# Side-chain edits at an antibody interface with an acetyltransferase

The site on this acetyltransferase poses a mixed chemical problem. Hydrophobic side chains lie beside charged residues and exposed backbone, so a binder must cover a nonpolar surface while replacing the hydrogen bonds that polar groups give up on leaving water.

Target sequence: MIKWLRRKILGIPHNDFHPTAWIHGDPVIGKGVYIGGYSIVNAKGVEVRIGDHCDIASFVSINSADSHKRCIGLSKDIDRKPIVLEKNVFVGSHVVIKGGAHIGEHSVVASGCVVDGVRIPPYSLIFGNPMQVREGYYKEKVRGQ

Starting antibody Fv: VH: QVQLQQSGAELVKPGASVKLSCKASGYTSDFVIYYWVKQRPGQGLEWIGEINTFDDVTNFNEKFKSKATLTVDKSSSTAYMQLSSLTSEDSAVYYCTRWNNPPYWGQGTLVTVSA VL: DIQMTQSPASLSVSVGETVTITCRASENVYRNLAWYQQKQGKSPQLLVYAASYLGDGVPSRFSGSGSGTQYSLKINSLQSEDFGSYYCQHFGKVTITFGGGTKLEIK

Predicted complex (target, then binder):
Amino acid sequence: MIKWLRRKILGIPHNDFHPTAWIHGDPVIGKGVYIGGYSIVNAKGVEVRIGDHCDIASFVSINSADSHKRCIGLSKDIDRKPIVLEKNVFVGSHVVIKGGAHIGEHSVVASGCVVDGVRIPPYSLIFGNPMQVREGYYKEKVRGQ
Amino acid sequence: QVQLQQSGAELVKPGASVKLSCKASGYTSDFVIYYWVKQRPGQGLEWIGEINTFDDVTNFNEKFKSKATLTVDKSSSTAYMQLSSLTSEDSAVYYCTRWNNPPYWGQGTLVTVSA
Amino acid sequence: DIQMTQSPASLSVSVGETVTITCRASENVYRNLAWYQQKQGKSPQLLVYAASYLGDGVPSRFSGSGSGTQYSLKINSLQSEDFGSYYCQHFGKVTITFGGGTKLEIK
């Protein structure tokens, strides 16, 4: 099935990534980025940046919005916080990235992690729920190339 | 529930090498970090280094970079630590630890280095 | 490397008392901190992981708290089986450090 026809049948907005990837809003996406199937990038109303050469695997949620307070009547507004993935960040399958997350370059988010809305230093190994971070995990390995 | 079974006690001569094993059993996930910890008699706990099973990258306490080599056999769920150029300072109990939140500890392996 | 300053180094207390052991990291460890109990001749046993979650089978008289650089283990109403050594451990950086330990003795 041709990519444009598949998206049209499924109602998925047009984008240059996997036929089942959903891009909402206007994220700033760098060169050489891969976004796998069934992944969602929600950049509506706040800035979402994905740096050069990031690999985003399948079933990833990069979601700047949290509507739970509006939904239950605690607020009239949806909480929206920016997301930044610096260059060369790998995001494993079934990862959730919350609004406010800033992931430093050359970091790995292991599959199944829920990433908190905080700044994470470069070269980190990021895993689990609750999130755990090993800073500088790849620094000597990468720079020794 | 995960269980870690470590290899048996070792009595070795100075200058030799020893390879310790740590076999994980029970329900396991694809991603784990194996840590190794040294404890000399009457002393505290000292981290040696680790290996993760996602990409096999190792990281070490600087004291042990030239002393320890870490590997993992994913098909048998077994982590290994080789200690080289043994001296009396290497006589200790060595623990393996498997961290995948929460951590699990092995029973320890006593290594005795004696002339 | 992150330095872990664990205090006190030892305590002499009575059964039924409440104690607090502290662990201070030289840098933020992002609640990636565990507490262990070690009886003489035994392997360390997990008490608390991720700063505040109790390990399986750990009595509710144990609790962990803290964030950033400051963490605590609290033991309410000490029992005779609680005497031994206690260690904190972080893993927020490439290197991992244990605290120096706290020996908890019967008064």
């Amino acid at each position: 099935m041709i990519k444009w026809l598949r998206r049209k049948i499924l109602g998925i907005p047009h984008n240059d990534f996997h036929p089942t990837a959903w891009i909402h809003g206007d994220p700033v996406i760098g060169k050489g980025v891969y976004i796998g199937g069934y992944s969602i990038v929600n950049a509506k109303g706040v800035e979402v940046r994905i740096g050069d050469h990031c690999d985003i695997a399948s079933f990833v949620s990069i979601n700047s919005a949290d509507s739970h307070k509006r939904c239950i009547g605690l607020s009239k507004d949806i909480d929206r916080k920016p997301i930044v993935l610096e260059k060369n960040v790998f995001v494993g399958s079934h990862v959730v990235i919350k609004g406010g997350a800033h992931i430093g370059e050359h970091s790995v988010v292991a599959s199944g992690c829920v990433v908190d809305g905080v700044r994470i230093p470069p070269y980190s190994l990021i895993f689990g729920n609750p999130m755990q971070v090993r800073e500088g995990y790849y620094k000597e390995k990468v720079r020794g190339q | 529930q995960v269980q870690l079974q470590q290899s048996g006690a070792e009595l070795v001569k100075p200058g030799a090498s020893v390879k310790l094993s740590c076999k994980a059993s029970g329900y396991t996930s694809d991603f784990v970090i194996y840590y190794w910890v040294k404890q000399r008699p009457g002393q505290g706990l000292e981290w040696i280094g680790e290996i993760n099973t996602f990409d096999d990258v190792t990281n070490f306490n600087e004291k042990f970079k030239s002393k320890a080599t870490l590997t993992v056999d994913k098909s048998s769920s077994t982590a290994y630590m080789q200690l080289s150029s043994l001296t009396s300072e290497d006589s200790a109990v060595y623990y393996c630890t498997r961290w995948n939140n929460p951590p699990y500890w092995g029973q320890g392996t006593l290594v005795t280095v004696s002339a | 490397d992150i330095q872990m300053t664990q205090s006190p180094a030892s305590l002499s207390v009575s059964v039924g008392e409440t104690v607090t052991i502290t662990c201070r990291a030289s840098e933020n460890v992002y609640r990636n901190l565990a507490w262990y109990q070690q009886k003489q001749g035994k392997s360390p046993q997990l008490l608390v992981y991720a700063a505040s979650y109790l390990g399986d089978g750990v009595p509710s008289r144990f609790s962990g708290s803290g964030s950033g650089t400051q963490y605590s283990l609290k033991i309410n109403s000490l029992q005779s089986e609680d005497f031994g050594s206690y260690y904190c451990q972080h893993f927020g950086k490439v290197t991992i450090t244990f605290g120096g330990g706290t020996k908890l003795e019967i008064k």

Numbering runs sequentially along each chain. All structures and outcomes below are computed predictions, plausible but untested by experiment.

(1) My guess is that heavy-chain Asn101His with light-chain Lys93Gln weakens binding relative to the starting design. Originally, Asn101 in CDR-H3 rests against target Gln132, and Lys93 in CDR-L3 forms a salt bridge with target Glu135. Neutral glutamine cannot preserve that ion pair, but the candidate has no reliable pose to confirm a cause.

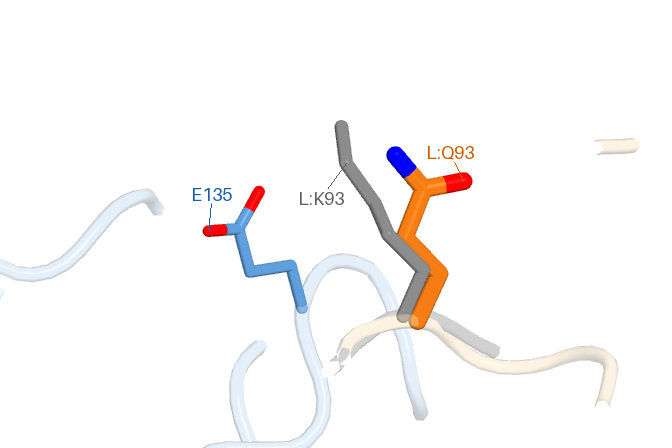
Light-chain Lys93Gln beside target Glu135, with the old side chain gray, the new one orange and the target blue. Throughout, dashed lines are the polar contacts of just the one model drawn; only those that persist from model to model count as bonds in the text.

(2) Carrying heavy-chain Phe31Glu and light-chain Gly92Phe, the binder is predicted to bind less well than the current lead, still the starting design. Phe31 in CDR-H1 covers target Ala110, Leu125 and Phe127, while Gly92 bonds backbone to backbone with target Glu135. The new arrangement is uncertain, though a carboxylate probably suits that nonpolar patch poorly.

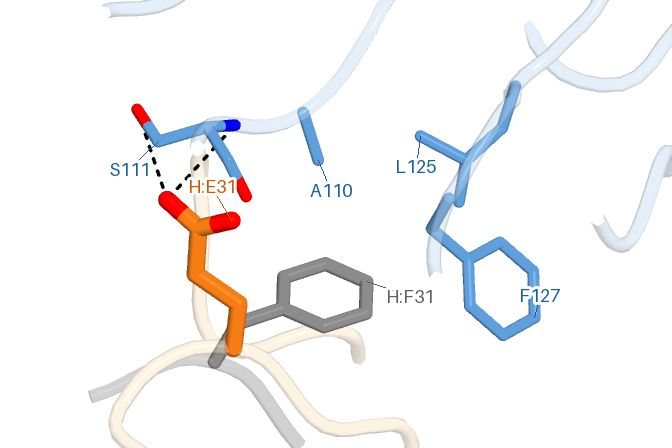
Heavy-chain Phe31Glu with target Ala110, Leu125 and Phe127.

(3) With heavy-chain Asn52Leu and Asn59Gln, interaction with the target is expected to be favoured. In CDR-H2, Leu52 trades a hydrogen bond to target Tyr137 for packing against that ring and Leu125. The longer Gln59 lies on Tyr137 and bonds to its backbone, where asparagine only grazed the residue. Either gain may outweigh the lost contact between heavy-chain Ile33 and target Phe127, and both edits are kept.

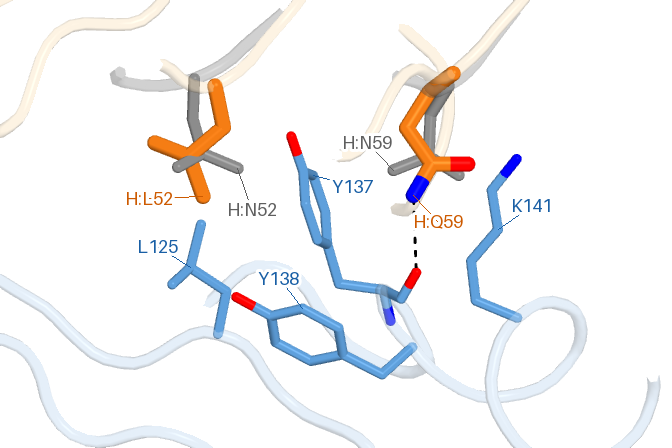
Heavy-chain Asn52Leu and Asn59Gln with target Leu125 and Tyr137.

(4) As a result of light-chain Gly92Leu and Val94Thr, predicted affinity is lost. Leu92 adds packing on target Glu135, and Thr94 adds a backbone bond to Glu135 and contact with Tyr137, while light-chain Phe91 loses its backbone bond to target Arg134. These mostly richer contacts do not explain the decline, and the pair is dropped.

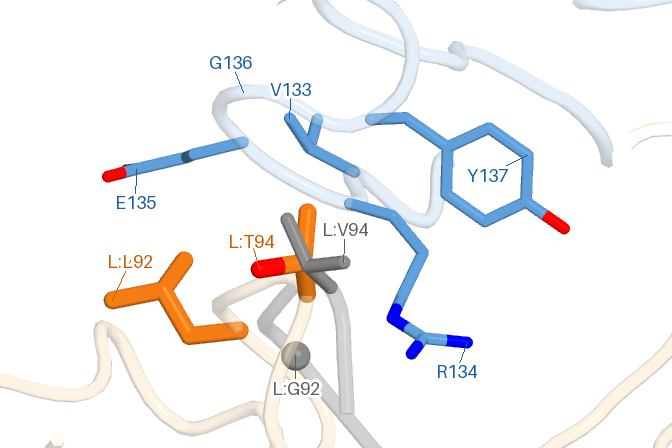
Light-chain Gly92Leu and Val94Thr with target Arg134, Glu135 and Tyr137.

(5) I expect that heavy-chain Phe31Trp with Ile33Tyr weakens binding. Trp31 leaves target Leu125 and Phe127 for Phe90, Val108 and Ser111. Tyr33, replacing a loosely engaged isoleucine, meets target Phe127 and hydrogen-bonds to Arg134, but heavy-chain Val57 loses target Tyr137. Two enlarged neighbours may disturb the fit, and neither is retained.

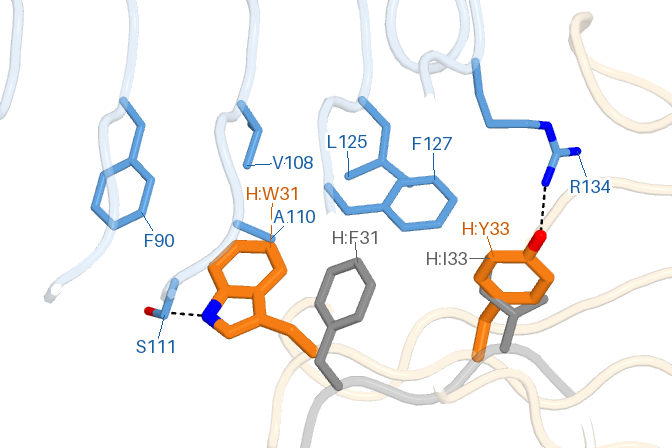
Heavy-chain Phe31Trp and Ile33Tyr with target Phe90, Ser111, Phe127 and Arg134.

(6) Carrying heavy-chain Ile33Phe and light-chain Gly92Met, the binder is essentially unchanged in modelled binding. Phe33 gains packing against target Leu125, Phe127 and Tyr137, while Met92 exchanges the backbone bond to target Glu135 for side-chain contact. Light-chain contacts with target Arg134 also rearrange. Gains and losses apparently cancel, so the current lead stands.

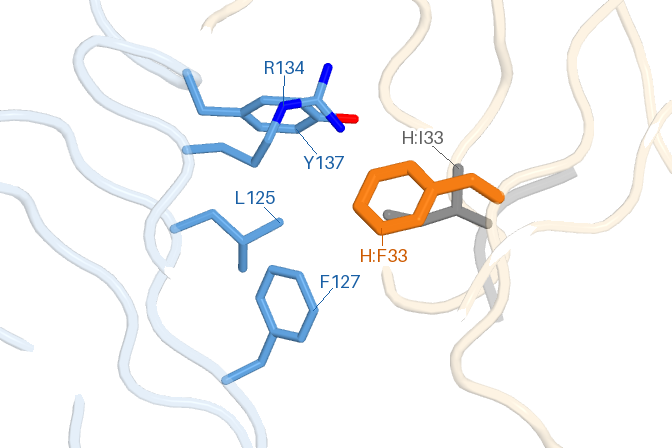
Heavy-chain Ile33Phe with target Leu125, Phe127 and Tyr137.

(7) With light-chain Tyr30Phe and Lys93Val, interaction is predicted to be strongly disfavoured, and no dependable pose emerges. In the current lead, Tyr30 in CDR-L1 only brushes target Glu135, whereas Lys93 pairs with its charge. Losing the lysine is the likelier cause, although neither edit is tested alone.

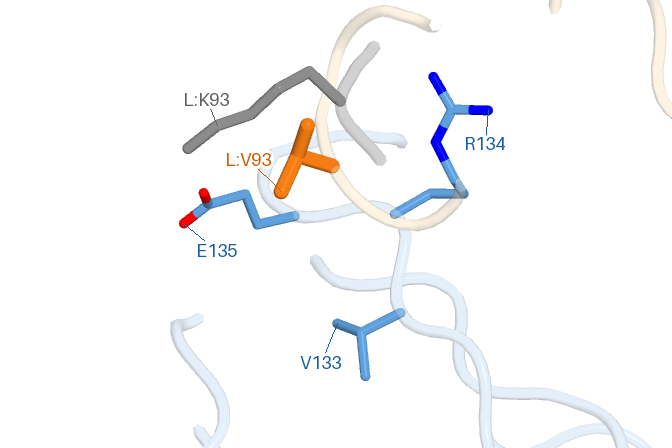
Light-chain Lys93Val with target Arg134 and Glu135.

(8) As a result of heavy-chain Pro102Leu and light-chain Gly92Leu, computed affinity is gained. Leu92 keeps glycine's backbone bond to target Glu135 and adds packing there. Neither residue at position 102 contacts the target steadily, but removing proline may relax CDR-H3, since heavy-chain Asn101 gains a backbone bond to target Gln132. Light-chain Phe91 loses the same bond as in candidate 4, so that loss is evidently tolerable. Both edits enter the current lead, their separate contributions unknown.

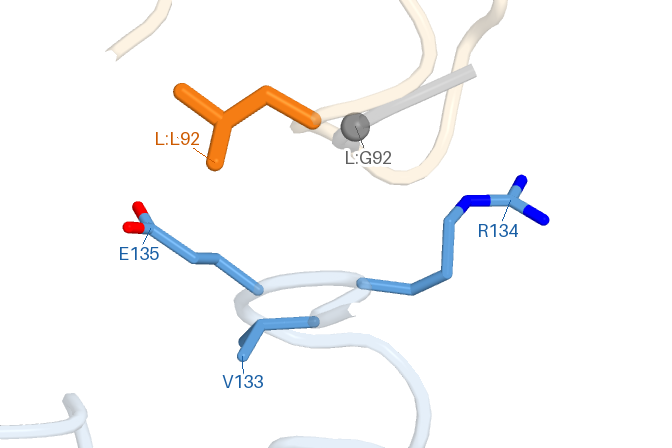
Light-chain Gly92Leu with target Val133, Arg134 and Glu135.

(9) My prediction is that heavy-chain Glu50Ile with light-chain Ile96Pro greatly weakens binding. Glu50 in CDR-H2 forms a salt bridge with target Arg134 and a hydrogen bond with Tyr137, while Ile96 in CDR-L3 lies against the same arginine. The candidate cannot be placed with confidence; plausibly, isoleucine leaves the charge unpaired and proline distorts its loop.

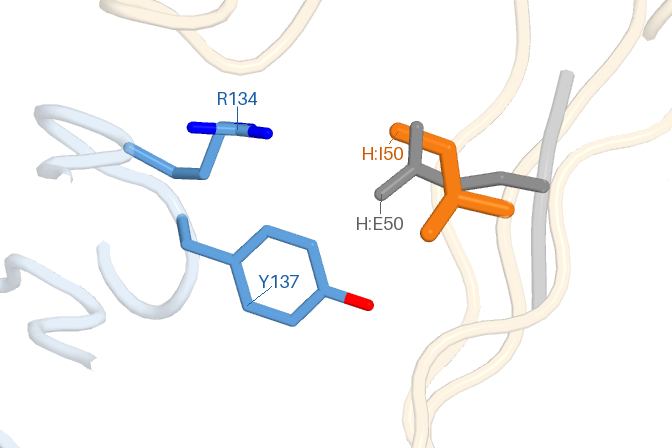
Heavy-chain Glu50Ile with target Arg134 and Tyr137.

(10) Carrying heavy-chain Phe31Glu alone, the binder is impaired in predicted binding. Glutamate hydrogen-bonds to the side chain and backbone of target Ser111 but abandons Ala110, Leu125 and Phe127. This isolated edit suggests that the new polar bonds do not repay the loss of hydrophobic burial, and Phe31 stays.

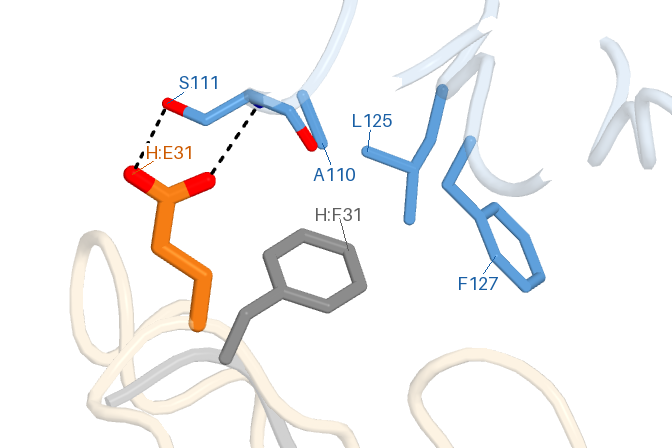
Heavy-chain Phe31Glu with target Ala110, Ser111, Leu125 and Phe127.

(11) With heavy-chain Ile33Asn and Thr58Val, interaction is expected to be disfavoured. Val58 preserves the backbone bond to target Lys141, but Asn33 gives up faint contacts with target Leu125 and Phe127, and heavy-chain Trp99 separates from target Arg134. A small amide may be a poor neighbour for this nonpolar surface. Neither edit is kept.

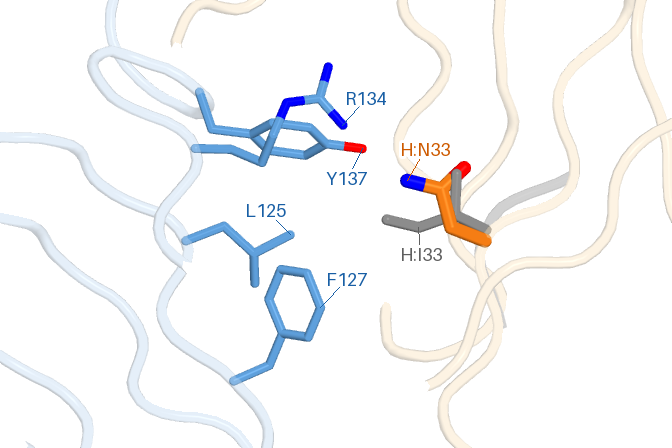
Heavy-chain Ile33Asn with target Leu125, Phe127 and Arg134.

(12) As a result of heavy-chain Leu52Tyr and Asn100Tyr, much predicted affinity is lost. In the current lead, Leu52 sits against target Leu125, and Asn100 in CDR-H3 scarcely reaches target Phe127. Two bulky rings may crowd the interface, but without a trustworthy pose this remains conjecture.

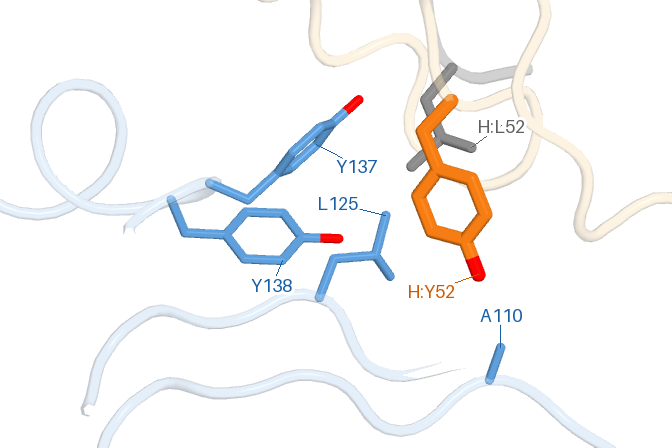
Heavy-chain Leu52Tyr with target Leu125, Tyr137 and Tyr138.

(13) I expect that heavy-chain Trp99Leu with light-chain Val94Leu weakens binding. Trp99 in CDR-H3 spans target Phe127, Gln132 and Arg134 and hydrogen-bonds to Gln132; leucine, smaller and lacking a side-chain donor, retains only Phe127. Leu94 shifts its packing from target Gly136 to Tyr137. The missing indole seems the larger cost, and both edits are discarded.

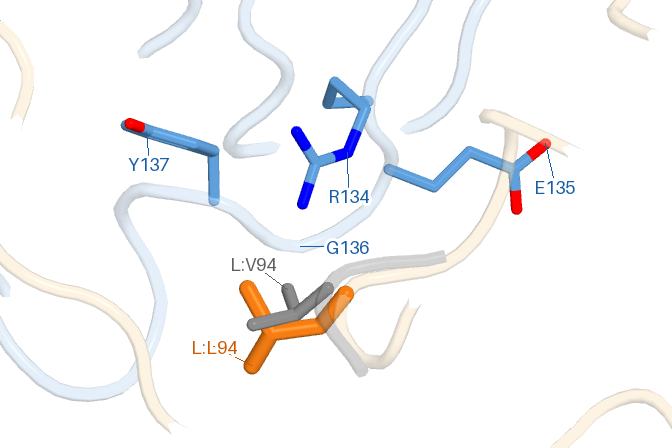
Light-chain Val94Leu with target Arg134, Gly136 and Tyr137.

(14) Carrying heavy-chain Asn101Val, the binder falls below the current lead in modelled binding. The backbone bond to target Gln132 survives, so the contacts offer no explanation. Branched valine may suit the conformation of CDR-H3 less well than asparagine.

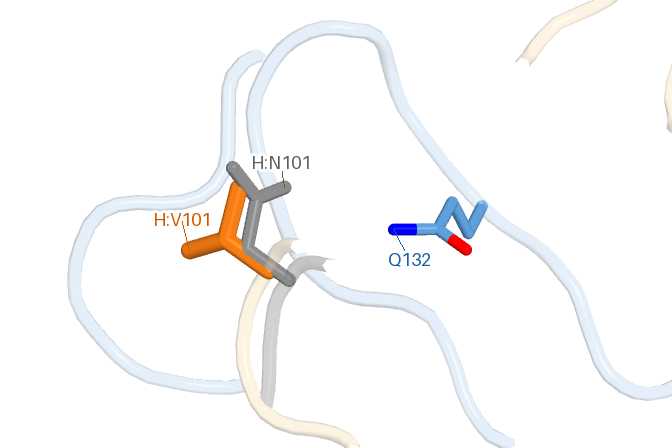
Heavy-chain Asn101Val with target Gln132.

(15) With heavy-chain Phe31Val and light-chain Ile96Glu, interaction is predicted to be about the same. Val31 holds target Ala110 and Phe127 but releases Leu125. Glu96 replaces packing on target Arg134 with a salt bridge, while heavy-chain Glu50 loses its own. The arginine appears simply to change partners, and the current lead is retained.

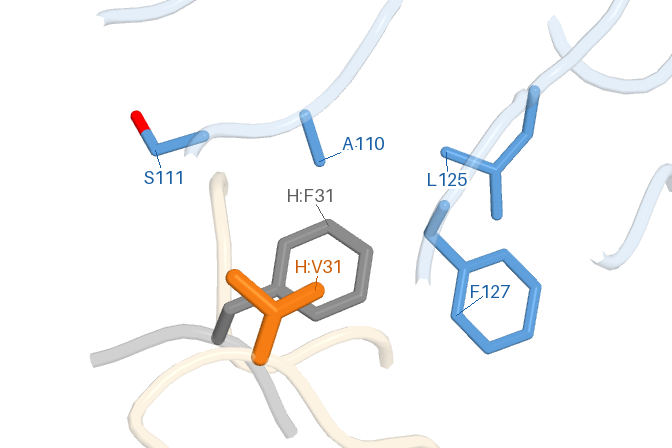
Heavy-chain Phe31Val with target Ala110, Leu125 and Phe127.

(16) As a result of light-chain Tyr49Met, computed affinity is gained. This framework tyrosine makes no lasting target contact, whereas flexible methionine settles against target Gln132. Heavy-chain Asn101 and light-chain Asn32 gain hydrogen bonds to the target backbone at Asn129 and Val133 respectively, and light-chain Ala50 meets target Pro130. Although heavy-chain Trp99 loses its packing on Gln132, the slimmer residue may let the surfaces close together. The edit is kept.

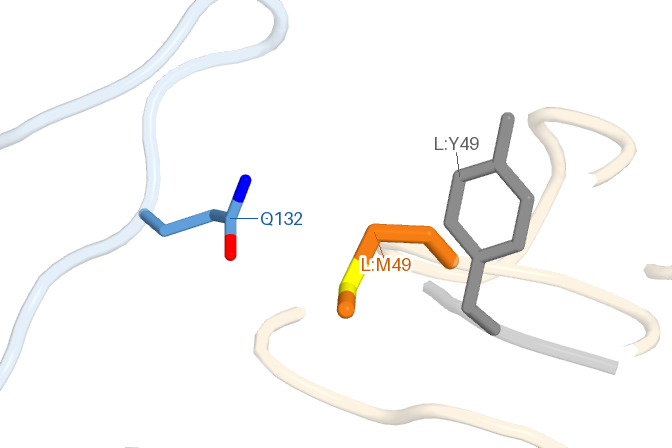
Light-chain Tyr49Met with target Gln132.

Candidate 16 is the best design overall and is predicted to bind far better than the start. It carries heavy-chain Asn52Leu, Asn59Gln and Pro102Leu with light-chain Tyr49Met and Gly92Leu.

Final sequence: VH: QVQLQQSGAELVKPGASVKLSCKASGYTSDFVIYYWVKQRPGQGLEWIGEILTFDDVTQFNEKFKSKATLTVDKSSSTAYMQLSSLTSEDSAVYYCTRWNNLPYWGQGTLVTVSA VL: DIQMTQSPASLSVSVGETVTITCRASENVYRNLAWYQQKQGKSPQLLVMAASYLGDGVPSRFSGSGSGTQYSLKINSLQSEDFGSYYCQHFLKVTITFGGGTKLEIK

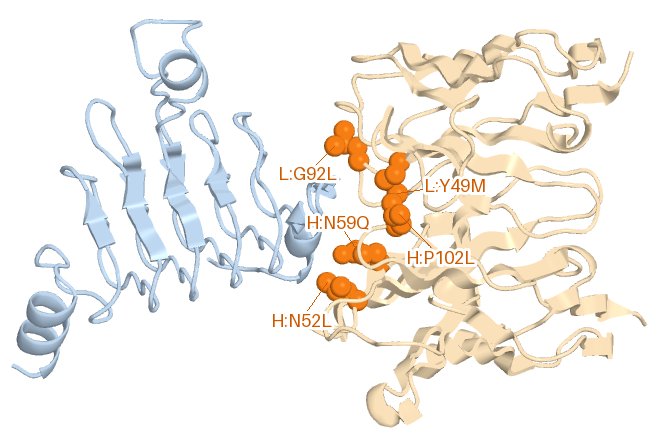
The final complex, with the target pale blue, the binder pale orange and side chains differing from the start as orange spheres.

Over target Ala110, Leu125 and Phe127, the predictions favour hydrophobic cover from heavy-chain Phe31, Ile33, Leu52 and Trp99. They favour one opposite charge each for target Arg134 and Glu135, supplied by heavy-chain Glu50 and light-chain Lys93, alongside backbone hydrogen bonds from CDR-L3. Around this core, they prefer amides at heavy-chain positions 59 and 101 that reach the target backbone, methionine at light-chain 49, and leucines at light-chain 92 and heavy-chain 102 taken together.

They argue directly against glutamate at heavy-chain 31 and valine at heavy-chain 101. Less certainly, because the evidence comes from paired edits, they discourage removing either salt bridge, shrinking heavy-chain Trp99, or crowding the hydrophobic patch with two larger aromatic residues at once.